A minibinder against Lachesin

The target is Lachesin from Araneoidea.

Target sequence: MGAYLCIAANGVLPSVSKRIILQVNFRPKIRVPNQLVGAASGSDVVLECRLEASPSPLTSWIRSEGIMLLNNRKYDITEEKNGYKINMKIKIYGLSEKDFGSYKCVAKNTLGEKEGFIRLYEIPPPTANPKVTQHYEVYLPRLRGK

Starting minibinder: DEEEERLRREVIERIEALARELEKRGWEVERVKFERKGDNTYKLTIYAKNSDDDYLNISLPKASLEGIIVFLDRVLKDIAA

Modelled complex:
């Protein structure tokens, strides 16, 4: 997409310039940065979908049962838009047993519809305090197949 | 500490098992980041890619070693199914 300048001059009137912006519309595309996510019961978690669409799509977050999630005290649903790029986020507060499982982000415009999938796994909260006295970073070997 | 060493071995074994299952399904594990964030608090991210350059990223932003083991067992069960 780019801007184009159209100029008209005829000696009778002042020069007129108009900017012409070429805009290409397309069906939504979705990328999910992290498809399998773990979090502890009682904690908060943020799930993310990144999408591209033009014209701007309708977006939603849906549970596996088809239930649409709405902004409230449990869910903080936000979007950050930069042109045709949209970063969809949902923050889920105070995870309980029913919150674990499948989530879907959906984007729909006049040209099509696309879905992204995330599975949220329950893990136990940190409860043991081993006798470790400092922060360190552990890098595990990269595992490779052919 | 003996218990911590045992848990680290169990984590490594599970990462290796997960990588083998992913490979069977066409996913190559490119990187594993395992960072200690505090007292018994870790972040684990596993990055995988298939032959079409699609990415599958597995994220555990905050967990104990025991939590990592539970997570990996759950993910492994789902992938192997």
């Amino acid at each position: 997409m780019g801007a184009y300048l159209c100029i008209a001059a005829n000696g009778v009137l002042p020069s007129v310039s108009k900017r012409i912006i070429l805009q290409v519309n397309f069906r939504p595309k979705i990328r999910v940065p992290n498809q399998l996510v773990g979090a502890a019961s009682g904690s908060d978690v943020v799930l993310e979908c990144r999408l591209e669409a033009s014209p701007s799509p309708l977006t939603s977050w849906i549970r596996s049962e088809g239930i649409m999630l709405l902004n409230n005290r449990k869910y903080d649903i936000t979007e950050e838009k930069n042109g045709y790029k949209i970063n969809m986020k949902i923050k889920i507060y105070g995870l309980s047993e029913k919150d674990f499982g499948s989530y879907k982000c959906v984007a729909k415009n006049t040209l099509g519809e696309k879905e992204g999938f995330i599975r949220l796994y329950e893990i136990p909260p940190p409860t043991a305090n081993p006798k470790v006295t400092q922060h360190y970073e552990v890098y595990l070997p990269r595992l490779r197949g052919k | 500490d003996e218990e911590e060493e045992r848990l680290r071995r169990e984590v490594i074994e599970r990462i290796e098992a997960l990588a083998r299952e992913l490979e069977k399904r066409g996913w190559e594990v490119e990187r594993v980041k395992f960072e200690r964030k505090g007292d018994n608090t870790y972040k684990l991210t596993i990055y995988a890619k298939n032959s079409d350059d699609d990415y599958l990223n597995i994220s555990l932003p905050k967990a104990s070693l025991e939590g990592i083991i539970v997570f990996l067992d759950r993910v492994l069960k789902d992938i192997a199914a």

All structures and binding outcomes described here are computed predictions, and none has been measured.

The first round makes the edit Asn57Pro in the binder's third strand. Asn57 lies against the target's Pro33 and Asn34, hydrogen bonding through its side chain to the Pro33 backbone and through its own backbone to target Gln35. The modelled interaction gets weaker, and the starting sequence remains the working design. The variant cannot be placed reliably on the target. Proline lacks a backbone amide hydrogen and fits poorly within strands, so it probably disturbs the pairing between the chains.

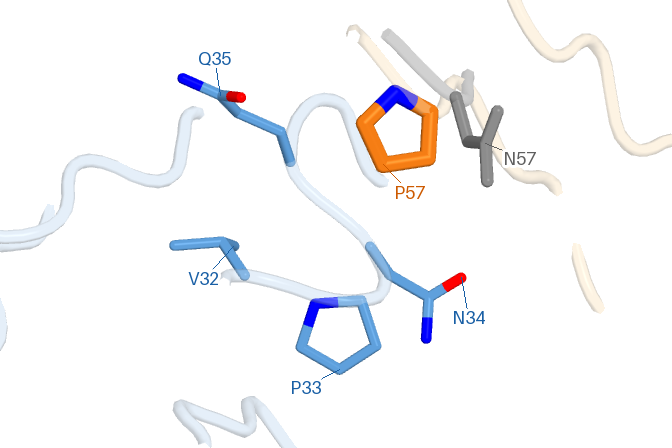
Asn57Pro, with the old side chain in gray, the new one in orange, and target Val32, Pro33, Asn34 and Gln35 in blue. Only one of the repeated predictions is pictured each time, with dashes for its possible hydrogen bonds; the text goes by what most predictions agree on, which may be fewer bonds.

Round two tries Phe71Arg in the binder's second helix, where the phenyl ring rests against target Val37, Gly38, Tyr121 and Ile123. The edit is predicted to be severely damaging and is dropped. No dependable binding arrangement emerges, plausibly because a flexible, charged side chain is a poor match for this largely nonpolar patch.

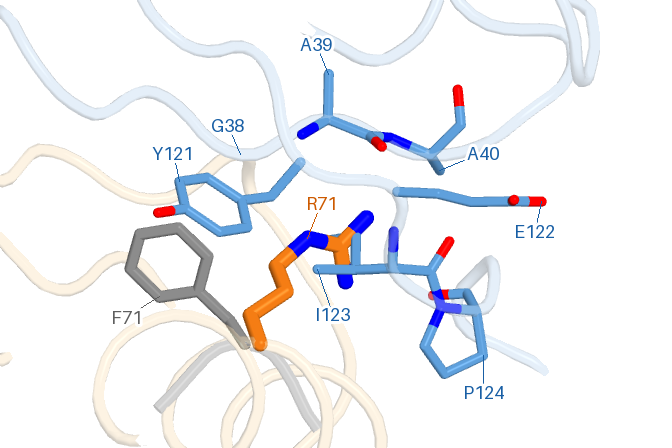
Phe71Arg laid onto the earlier design's pose, near target Gly38, Tyr121 and Ile123.

In round three, Phe71His puts a different ring in place of the phenyl group that covers this patch. The modelled interaction gets much weaker, so Phe71 stays. The binder's placement is again uncertain. Histidine is smaller and more polar than phenylalanine, which suggests that aromatic character alone is not enough here.

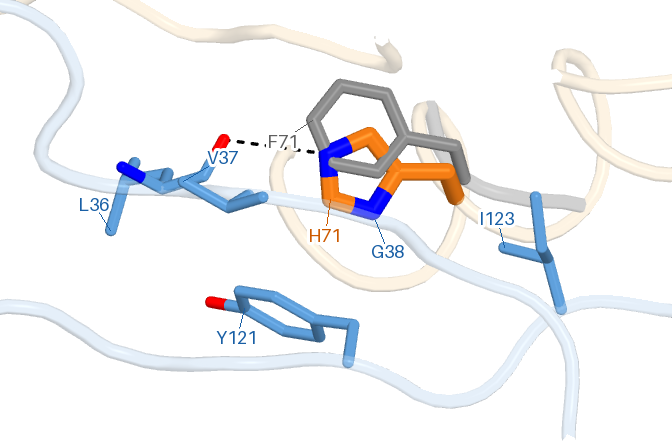
Phe71His among target Leu36, Val37, Gly38, Tyr121 and Ile123.

Round four brings Tyr55Asp to the binder's third strand. Tyr55 engages the target only through a hydrogen bond from its backbone to Gln35. The modelled interaction gets stronger, and Asp55 enters the working design. It preserves that bond and adds a salt bridge to the target's Arg31, although binder Asn57 no longer leans on target Asn34. The gain probably comes from replacing a side chain that made no steady contact with one that complements a nearby positive charge.

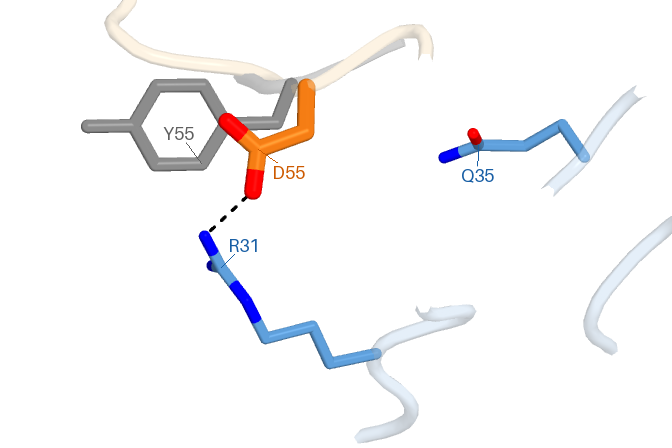
Tyr55Asp beside the target's Arg31 and Gln35.

Round five tests Asn57Ser. In the working design, the side chain of Asn57 bonds to the backbone of target Pro33, while its main chain pairs with target Gln35 and Leu36. The predicted damage is large, and asparagine is retained. There is no trustworthy pose to inspect, but serine may be too short to reach Pro33. Since serine can still make backbone bonds, the asparagine side chain itself seems to matter.

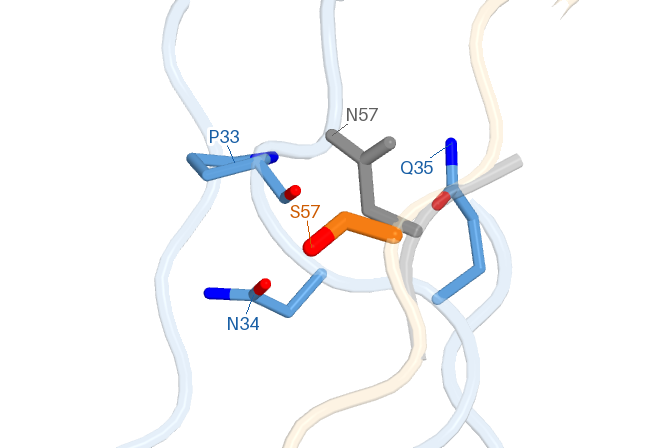
Asn57Ser superimposed on the earlier design's pose, with target Pro33, Asn34 and Gln35.

Round six edits the neighbouring strand residue with Leu56Ile. The leucine sits against target Gln35 and Leu36. The modelled interaction becomes far weaker, and the edit is discarded. Isoleucine keeps the Gln35 contact but loses Leu36, and the binder shifts. Its Asn57 gives up hydrogen bonds to target Pro33 and Leu36, and its Ser59 comes away from target Asn34. Moving the side chain's branch closer to the backbone apparently unsettles the fit along the strand.

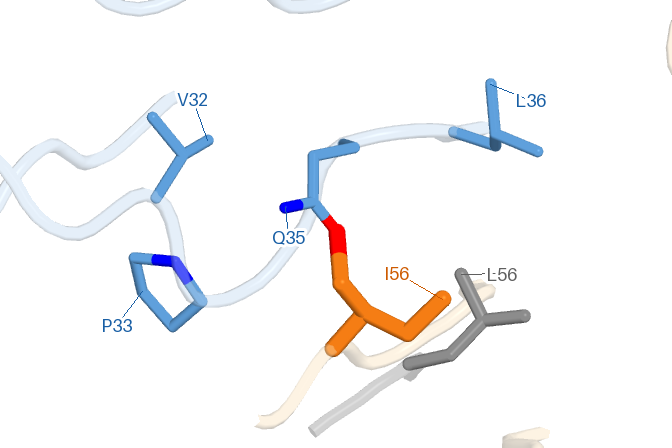
Leu56Ile with target Val32, Pro33, Gln35 and Leu36.

In round seven the edit is Arg31Gln, in the binder's first strand. This arginine, distinct from the target's Arg31, has no consistent partner across the interface. The edit is predicted to be damaging and is not kept. Glutamine only grazes target Glu137, and the contacts do not explain the loss.

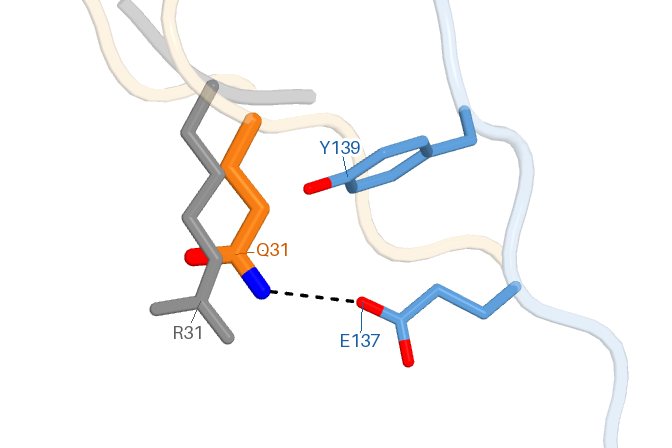
The binder's Arg31Gln, with target Glu137 and Tyr139.

Round eight makes Arg74Lys in the binder's second helix. Arg74 lies along target Tyr121 and hydrogen bonds to the backbone of target Glu122. Predicted to be advantageous, the edit joins Asp55 in the working design. Lysine makes the same contacts from a shifted pose. Its smaller charged end may let the helix settle more comfortably, though the contacts themselves show no clear cause.

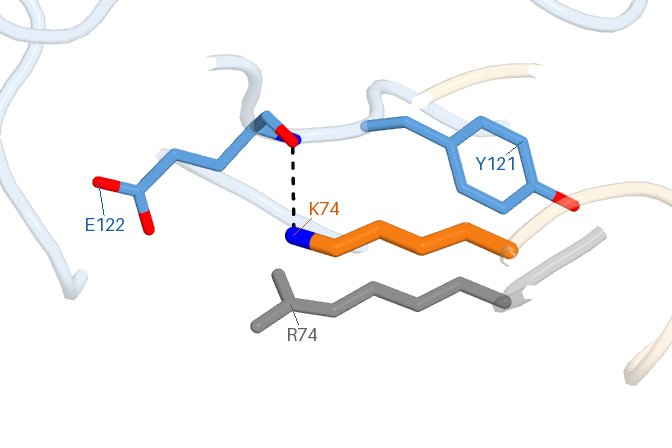
Arg74Lys next to target Tyr121 and Glu122.

Round nine tries Ala63Gly in a binder loop, where alanine just brushes target Ile123. The modelled interaction gets stronger, and Gly63 is carried forward. Glycine touches Ile123 just as lightly, so no new contact accounts for the gain. One possibility is that its greater backbone freedom suits the turn of the loop.

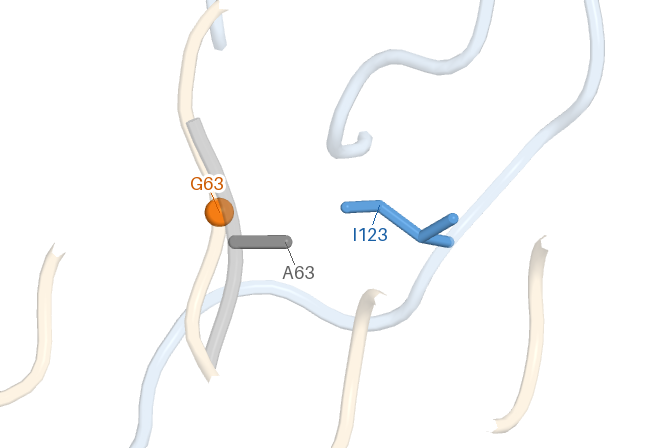
Ala63Gly near target Ile123.

Round ten returns to the binder's first strand with Arg31Lys, replacing an arginine that has no lasting contact with the target. The edit is predicted to be tolerated, with essentially no change, and the working design keeps arginine. Lysine finds no steady partner either. Set beside the glutamine result, this hints that positive charge is useful here in some indirect way.

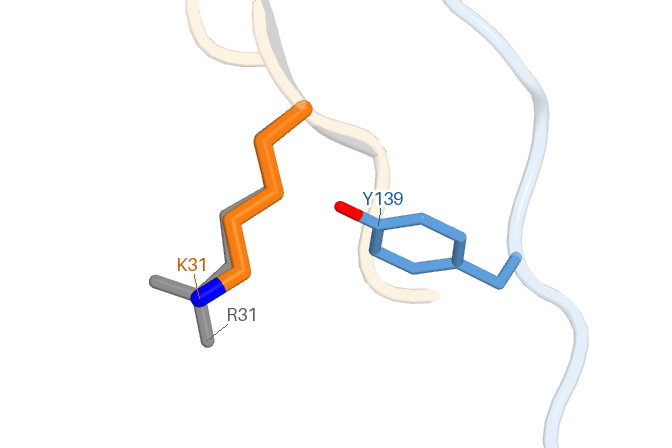
The binder's Arg31Lys near target Tyr139, with the old binder laid onto the new pose.

In round eleven, Leu56Asn replaces the binder leucine that meets target Gln35 and Leu36. The modelled interaction weakens sharply, and leucine stays. The variant has no well-defined position on the target. Asparagine branches at the same point as leucine but is polar, so it probably cannot supply the same hydrophobic packing.

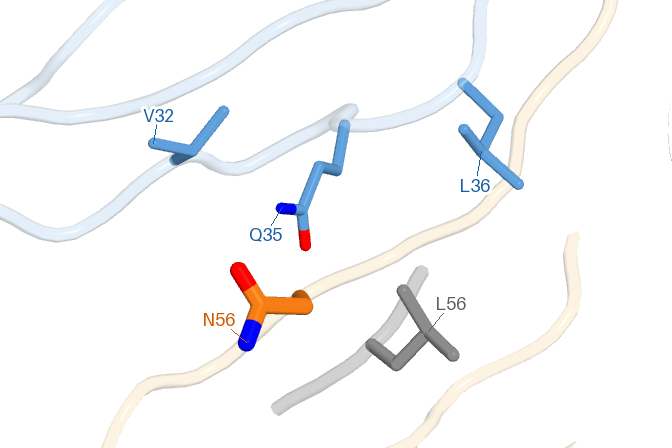
Leu56Asn alongside target Val32, Gln35 and Leu36.

Round twelve tests Asp78Val in the binder's second helix. Asp78 forms a salt bridge with target Arg119, and it both touches and hydrogen bonds to target Tyr121. The edit is predicted to be highly damaging and is set aside. Valine still meets Tyr121, but the salt bridge and hydrogen bond vanish and the binder moves. The carboxylate likely helps fix this part of the helix in place.

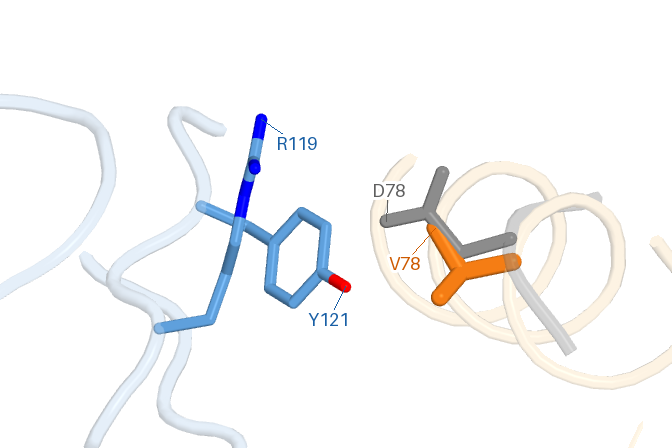
Asp78Val with target Arg119 and Tyr121.

Round thirteen makes Leu56Gln, at the strand position resting on target Gln35 and Leu36. A much weaker modelled interaction results, leaving the working design unchanged. No reliable complex is predicted. Glutamine offers more reach than asparagine but is also polar, and together with the isoleucine result this suggests that the site needs both the shape and the nonpolar surface of leucine.

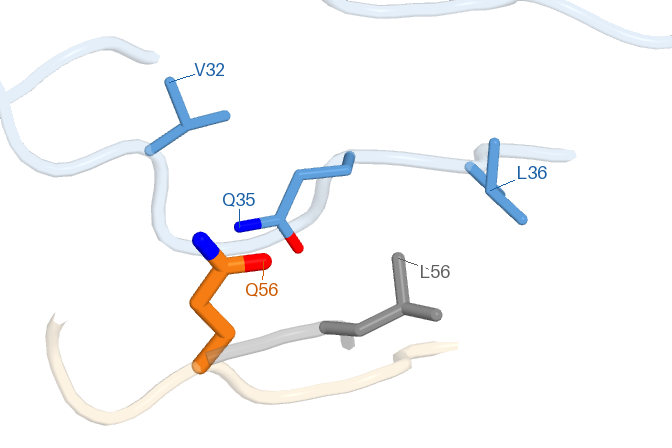
Leu56Gln placed on the earlier design's pose, with target Val32, Gln35 and Leu36.

Round fourteen introduces Asp39Asn in a binder loop, where aspartate makes only glancing contact with target Asn129. The modelled interaction stays about the same, and the edit is not adopted. The pose shifts, and asparagine holds no steady contact. The charge at this peripheral position appears to matter little.

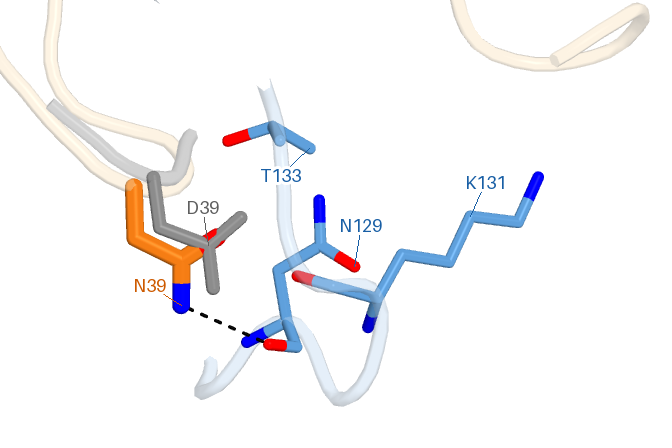
Asp39Asn near target Asn129, Lys131 and Thr133, with the old binder superimposed on the new pose.

In round fifteen, Phe71Tyr adds a hydroxyl to the binder ring that covers target Val37, Gly38, Tyr121 and Ile123. This is predicted to be very damaging, and phenylalanine remains. The binding geometry is left unresolved. The hydroxyl may lack room or a hydrogen bonding partner, and as with arginine and histidine, the patch seems to disfavor a polar group.

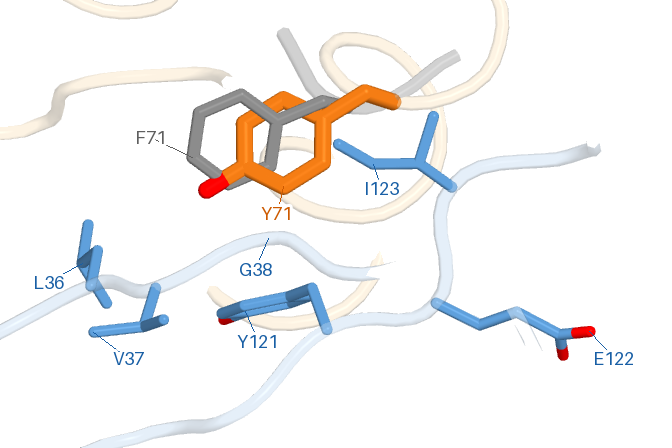
Phe71Tyr amid target residues including Val37, Gly38, Tyr121 and Ile123.

Round sixteen tries Asp78Met, exchanging the binder carboxylate that engages target Arg119 and Tyr121 for a longer, uncharged side chain. The modelled interaction gets far weaker, so Asp78 is kept. In an altered pose, methionine lies against target Leu36 and makes none of the aspartate's contacts. As with valine, nonpolar packing appears unable to replace the salt bridge and hydrogen bond.

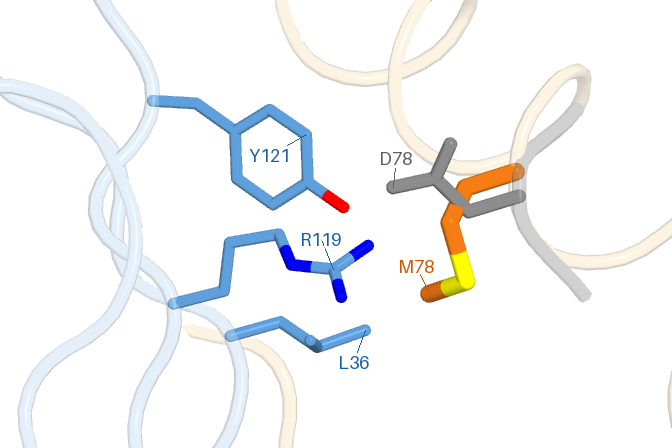
Asp78Met with target Leu36, Arg119 and Tyr121.

The best design overall carries Tyr55Asp, Ala63Gly and Arg74Lys. Its modelled interaction is much stronger than that of the starting design, and its interface is predicted with confidence.

Final minibinder: DEEEERLRREVIERIEALARELEKRGWEVERVKFERKGDNTYKLTIYAKNSDDDDLNISLPKGSLEGIIVFLDKVLKDIAA

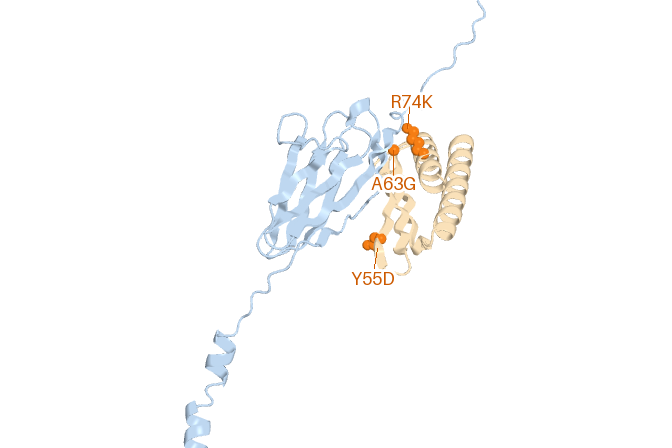
The whole final complex, with the target in pale blue, the binder in pale orange, and the side chains that differ from the start as orange spheres.

The predictions favor a binder that meets Lachesin with a strand and a helix. The strand, binder residues 55 to 60, runs along the target from Pro33 to Gly38, pairing backbones through Asn57 and Ser59 while Leu56, Ile58 and Leu60 supply packing. Asparagine is preferred at 57, where its side chain also reaches the target backbone, and leucine at 56. Aspartate is favored over tyrosine at 55, although the salt bridge it first makes with target Arg31 is not among the final model's contacts.

On the binder's helix, the predictions favor phenylalanine at 71 for the nonpolar patch, lysine over arginine at 74, and aspartate at 78 to engage target Arg119 and Tyr121. Binder Val70 and Val75 add packing but are untested. At the margins, glycine is favored at 63, either arginine or lysine serves at 31, and position 39 accepts aspartate or asparagine. The choices predicted to be worth avoiding are proline or serine at 57, isoleucine or polar amides at 56, polar or charged groups at 71, nonpolar replacements at 78, and glutamine at 31.